Editing a minibinder against RecX

The target is the regulatory protein RecX from Flavobacteriales.

Target sequence: MKKNTLSYDEIKSKAQSYCAYQERCHMEVENKLRSYSTSKEEIDNIIYELIKNNYLNETRFAQAFSRGKFKFKNWGKMRIKMELEKRKVSKKNIELGMNEINEEDYKKKLDELFQKCINKFQKYDKQQMKKKIFDYLNYRGWEYDKIFNKLNEL

Starting binder sequence: MTKRERIVLLVELLERAAGGDEPDRELIRQVARALMKALREYSEDDDDDDRDTPAERLYYEADRLDVLAAEIGVSPDRLRRVVRRARQIAAQL

This is the structural model for those sequences.
């Protein structure tokens, strides 16, 4: 960690830019501020100002994260929730983030992924194919009961 | 047209929509959504990797543009900075 050569106002300006570049959770900003050797009191003050001035909003972070991981990475809700928890996102903000995924879209995506998996693993015998489909979907955080319901259709 | 070429075209359209004195916010939203769709198609066989790729980074910028262009009070400069960042990320594809 480099020595503290930056003024409080310089650190605050860098934190503002950090938040403007991309949506951030509180933990990310705290870690960035620690990298400047910022005191605990200064970190708390800068976070407060960033929130007050709408540079930082953990609800917006959770919502963007949930939309992106669901739509782009095909993650199920279990993995999205787990990853938000790892980032110390509050229970309320996780709930608000995951509400961005409507139930009809969630069902449709599982159906689509299931068909992709059948095509991808069709060379295996039926039992091996089912295991590979389960592993694929479970790793991405799709719920056990939903995966098993799809597998029973085979 | 290749999938990469389509993404580049959509980012160029974003630049044009954000340009001038007044951004065309509805066009920005339409192009951002098309870009998000094109990025999913571009990356359809990459979903086993949980690393942040340039394609995923660009997806978040497009999602951000869709949100910001709909918000009252968002300045033209703020929209242009996001579009400029999208162009920089697209160059890494």

All structures and binding outcomes here are computed predictions, and none has been measured.

Q: In helix 3, binder Arg57 hydrogen-bonds to target Tyr21 and Gln22 and rests against that tyrosine. What comes of changing arginine 57 to valine?

A: The edit is expected to hurt and is dropped. Valine keeps no lasting contact with the target, probably because it is too short and its side chain cannot form hydrogen bonds.

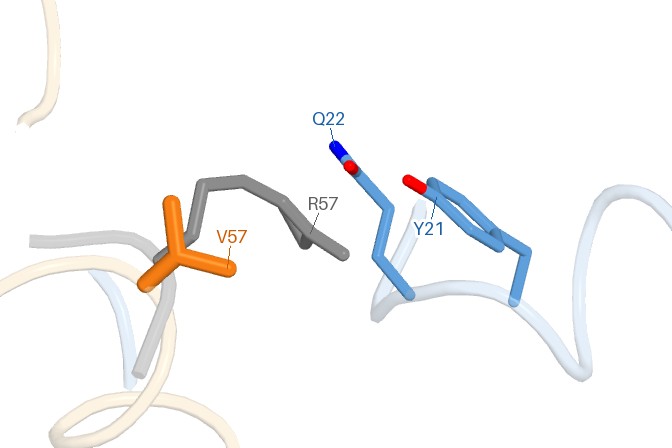
Arginine 57 (gray) to valine (orange), with target Tyr21 and Gln22 (blue). These views use one predicted model apiece and draw its polar contacts as dashes; the text follows the consensus of the predictions, so the two can differ.

Q: Binder Asp50, in a loop, forms a salt bridge with target Arg79. How does aspartate 50 to isoleucine fare?

A: It brings a predicted loss, so aspartate stays. The salt bridge gives way to a backbone hydrogen bond with target Lys73, which seems a poor trade on this positively charged surface.

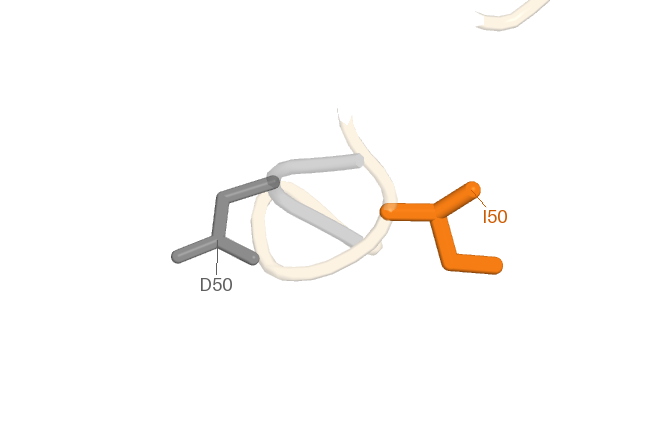
Aspartate 50 to isoleucine, with the old binder overlaid on the new pose.

Q: Binder Glu56, in helix 3, makes a salt bridge to target Lys69 and lies against Phe72 and Lys73. What about glutamate 56 to histidine?

A: A large predicted loss rules it out. Histidine touches the same residues without the salt bridge. The likely cost is a stiff ring beside a lysine left with no acidic partner.

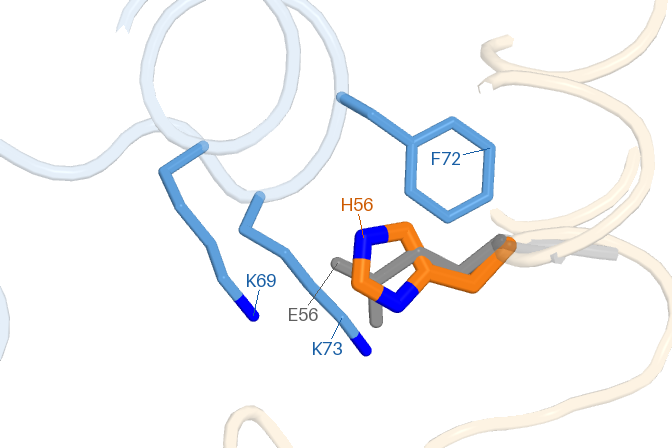
Glutamate 56 to histidine, with target Lys69, Phe72 and Lys73.

Q: Binder Leu39, in helix 2, only grazes target Phe72. What does leucine 39 to alanine do?

A: It is expected to hurt, and leucine stays. The light contact persists and binder Asp48 meets target Tyr139, but like charges approach: binder Arg40 nears target Lys109, and binder Asp50 nears target Glu83. Leucine's bulk may help position this region.

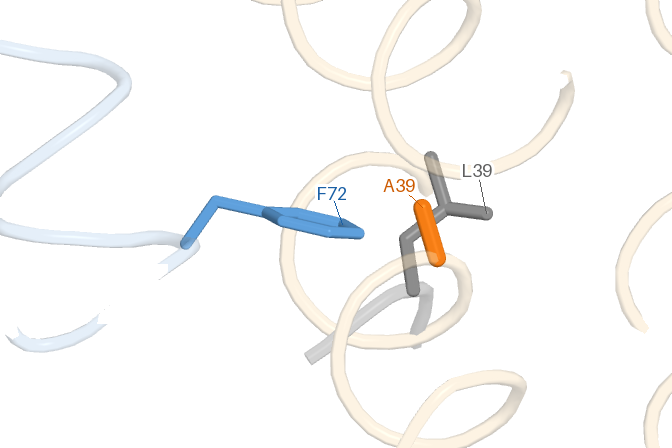
Leucine 39 to alanine, with target Phe72.

Q: Binder Ala55, in helix 3, also brushes target Phe72. What follows from alanine 55 to tyrosine?

A: The predicted loss is large, and the edit is discarded. Tyrosine settles against target Phe72, and binder Arg64 against target Gln22. These added contacts do not explain the result.

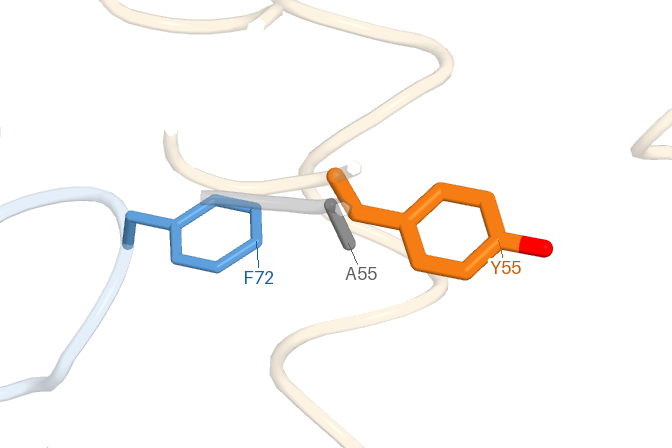
Alanine 55 to tyrosine, with target Phe72.

Q: From helix 3, binder Asp63 forms a salt bridge with target Arg67. How does aspartate 63 to glutamate compare?

A: It is expected to hurt badly, so aspartate remains. The bridge survives, while binder Asp50 nears the like-charged target Glu83. Accommodating the longer acid may shift the binder unfavorably.

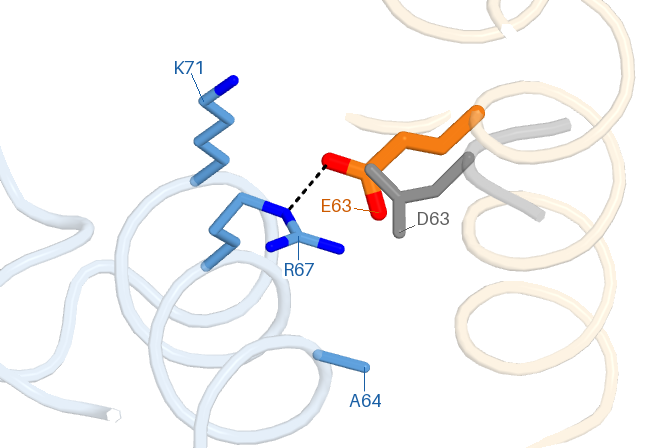
Aspartate 63 to glutamate, with target Ala64, Arg67 and Lys71.

Q: In the loop, binder Asp49 makes a backbone hydrogen bond to target Lys73. What comes of aspartate 49 to proline?

A: A large predicted gain makes this variant the best design so far. Proline lies against target Tyr139 and Arg140, and its backbone hydrogen-bonds to Trp75. Binder Asp48 takes over the bond to target Lys73, while binder Asp47 meets target Tyr136 and forms a salt bridge with Arg140. Proline restricts the backbone, which probably favors a loop shape suited to this patch.

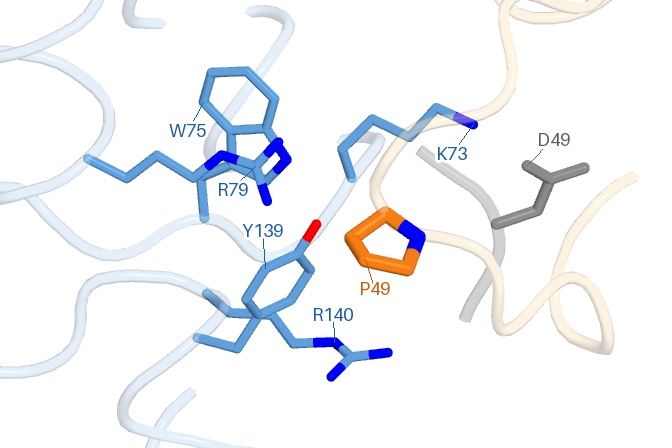
Aspartate 49 to proline, with the old binder overlaid on the new pose beside target Lys73, Trp75, Tyr139 and Arg140.

Q: With Pro49 carried forward, binder Glu56 forms salt bridges to target Lys69 and Lys73 and leans on Phe72 and Lys73. What about glutamate 56 to threonine?

A: The prediction is essentially unchanged, and glutamate stays. Threonine touches only target Phe72, and binder Tyr60 and Arg64 lose some contacts. However, binder Asp52 now pairs with target Lys69, and binder Arg85 bonds to the backbone of target Ala20, which may compensate.

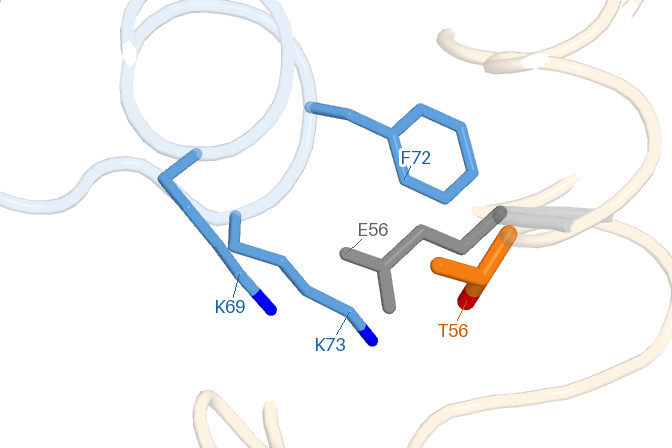
Glutamate 56 to threonine, with target Lys69, Phe72 and Lys73.

Q: Binder Arg40, in helix 2, sits near the likewise positive target Lys109. What does arginine 40 to lysine do?

A: The result is a predicted loss, so arginine is retained. Lysine rests on target Lys71 and Phe72, but binder Glu56 and Tyr60 lose their bonds to target Lys69, and binder Tyr59 leaves target Gly68. The new contacts seem to come at the expense of helix 3.

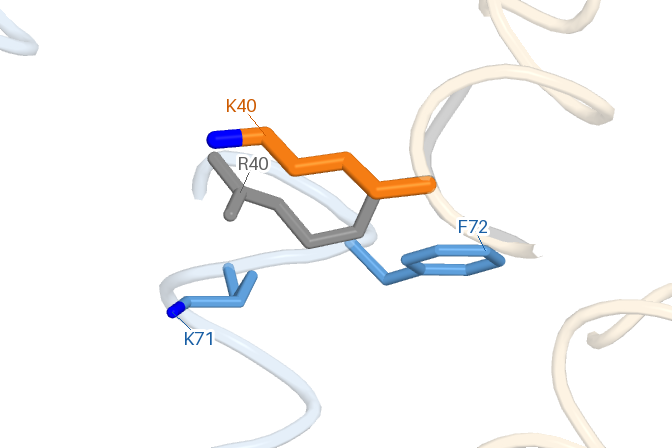
Arginine 40 to lysine, with target Lys71 and Phe72.

Q: Binder Pro49 lies against target Tyr139 and Arg140, with a backbone hydrogen bond to Trp75. How does proline 49 to tryptophan fare?

A: This is expected to hurt greatly, and proline stays. Tryptophan keeps the packing but not the hydrogen bond. Binder Asp47 also loses contacts with target Tyr136 and Arg140, and binder Asp50 its bond to target Tyr139. Loop shape apparently matters more here than a large nonpolar surface.

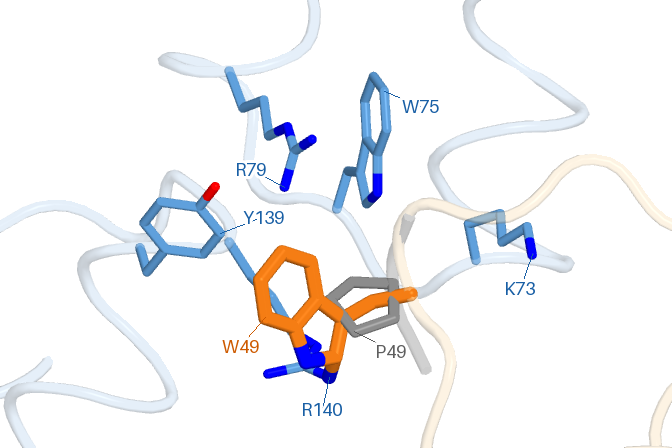
Proline 49 to tryptophan, with target Trp75, Tyr139 and Arg140.

Q: Binder Thr53, in the loop, skims target Phe72 and Lys73. What follows from threonine 53 to glutamine?

A: The variant is set aside with a large predicted loss. Glutamine skims the same residues, while binder Arg78 parts from target Tyr55. The local contacts offer no clear explanation.

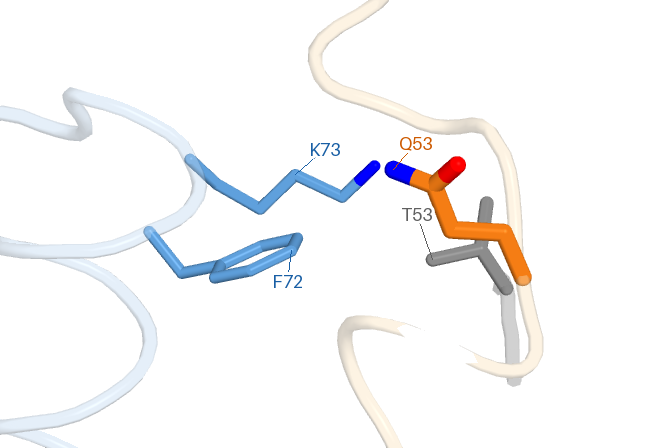
Threonine 53 to glutamine, with target Phe72 and Lys73.

Q: Binder Glu61, in helix 3, has only faint contact with target Tyr21. What about glutamate 61 to asparagine?

A: It is expected to hurt severely and is dropped. The binder can no longer be placed reliably, so its contacts are uncertain. Losing the charge may matter, as may asparagine's weaker tendency to form helices.

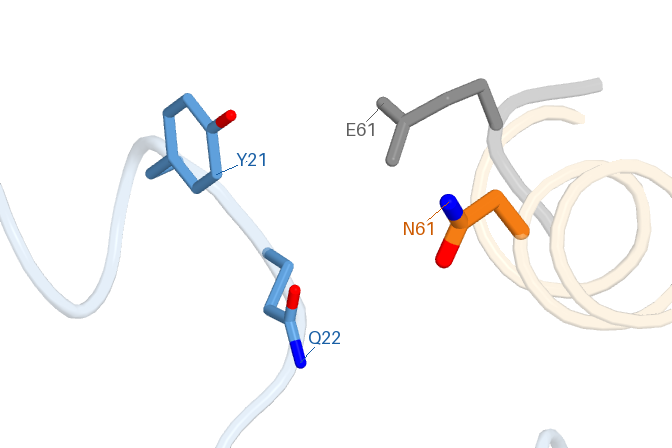
Glutamate 61 to asparagine, with the variant overlaid on the earlier pose beside target Tyr21 and Gln22.

Q: Binder Leu68, in helix 3, just reaches target Arg60. What comes of leucine 68 to phenylalanine?

A: The edit is expected to help, and it joins Pro49 in the best design so far. Phenylalanine presses against target Arg60, which loses its contact with binder Val67 and its salt bridge with binder Glu71. Aromatic rings suit arginine's flat, positive end, and that may outweigh the losses.

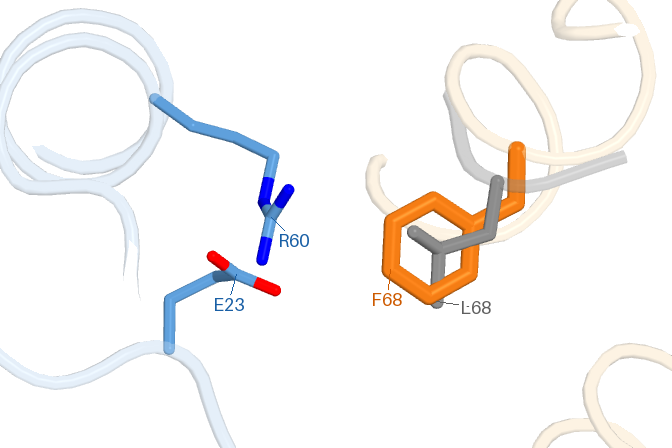
Leucine 68 to phenylalanine, with target Glu23 and Arg60.

Q: Binder Glu61 now grazes both Tyr21 and Gln22 of the target. How does glutamate 61 to leucine compare?

A: A predicted loss leaves glutamate in place. Leucine still brushes target Tyr21, but binder Arg57 lets go of that residue, and binder Arg64 loses its bond to target Ala20. New contacts elsewhere are mixed, including a salt bridge and a close pair of like charges. Since leucine suits helices, glutamate's value may lie in its charge, which could orient those arginines.

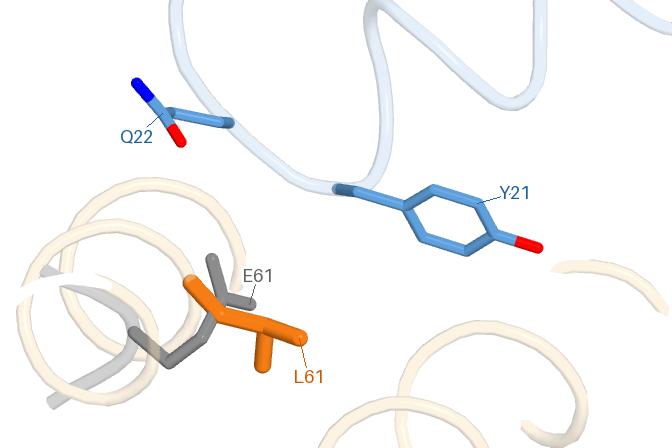
Glutamate 61 to leucine, with target Tyr21 and Gln22.

Q: Binder Arg64, in helix 3, hydrogen-bonds to the backbone of target Cys19 and Ala20, lies along Gln22 and Glu23, and forms a salt bridge with Glu23. What does arginine 64 to histidine do?

A: Arginine stays, because the predicted loss is large. Histidine retains only the packing against target Glu23, and binder Arg57 and Arg78 lose contacts too. It probably lacks the reach and charge this site needs.

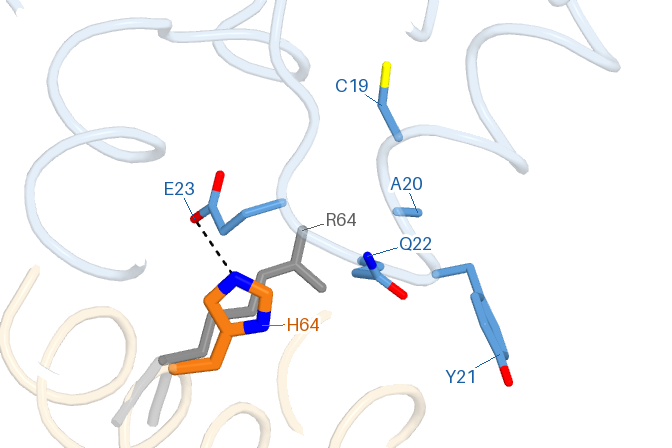
Arginine 64 to histidine, with target Cys19 through Glu23.

Q: In helix 4, binder Arg78 hydrogen-bonds to the backbone of target Asn54, rests on Tyr55 and sits near the positive Arg60. What about arginine 78 to aspartate?

A: It is expected to hurt and is not kept. Aspartate makes no stable target contact. Binder Arg85 gains a bond to target Ala20, while binder Arg64 loses its packing against target Glu23. Arginine's contacts seem worth more than relief from the repulsion.

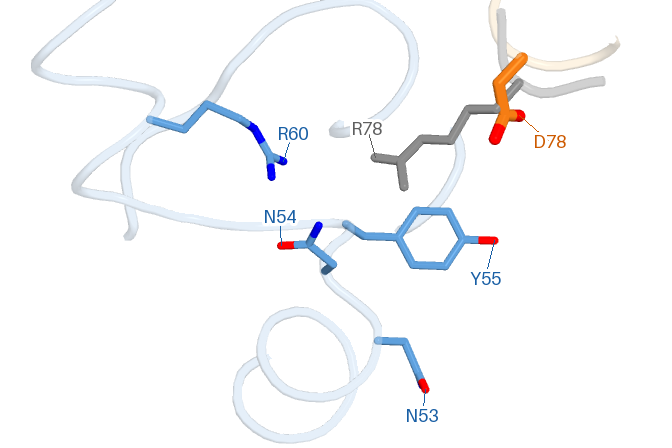
Arginine 78 to aspartate, with target Asn54, Tyr55 and Arg60.

The best design overall carries aspartate 49 to proline and leucine 68 to phenylalanine. It shows a large predicted gain over the start, and its interface is modelled with confidence.

Final binder sequence: MTKRERIVLLVELLERAAGGDEPDRELIRQVARALMKALREYSEDDDDPDRDTPAERLYYEADRLDVFAAEIGVSPDRLRRVVRRARQIAAQL

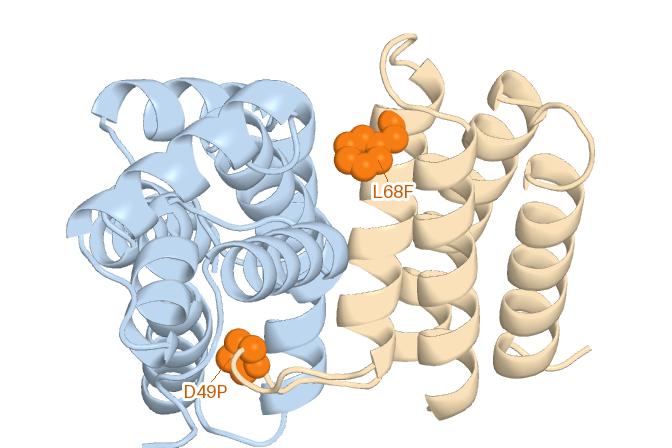
The final complex, with the target pale blue, the binder pale orange and the changed side chains as orange spheres.

The predictions favor an acidic binder loop with proline at 49. Binder Asp47 pairs with target Lys120 and Arg140, and binder Asp50 with target Arg79. In helix 3, they favor a short acid at 63 for target Arg67, an aromatic ring at 68 for target Arg60, and long, hydrogen-bonding arginines at 57 and 64 for the target stretch from Cys19 to Glu23. Binder Arg78 extends the interface to target Asn54 and Tyr55. Binder Tyr59 and Tyr60 cover target Gly68, though neither is tested by an edit.

Binder position 56 accepts glutamate or threonine, but the predictions disfavor histidine. They also argue against shortening the interface arginines, removing the acid at 50 or placing tryptophan at 49. Binder Leu39, Thr53, Ala55 and Glu61 hardly meet the target, yet every replacement tried for them is expected to hurt, so light contact alone does not mark a position as free to change.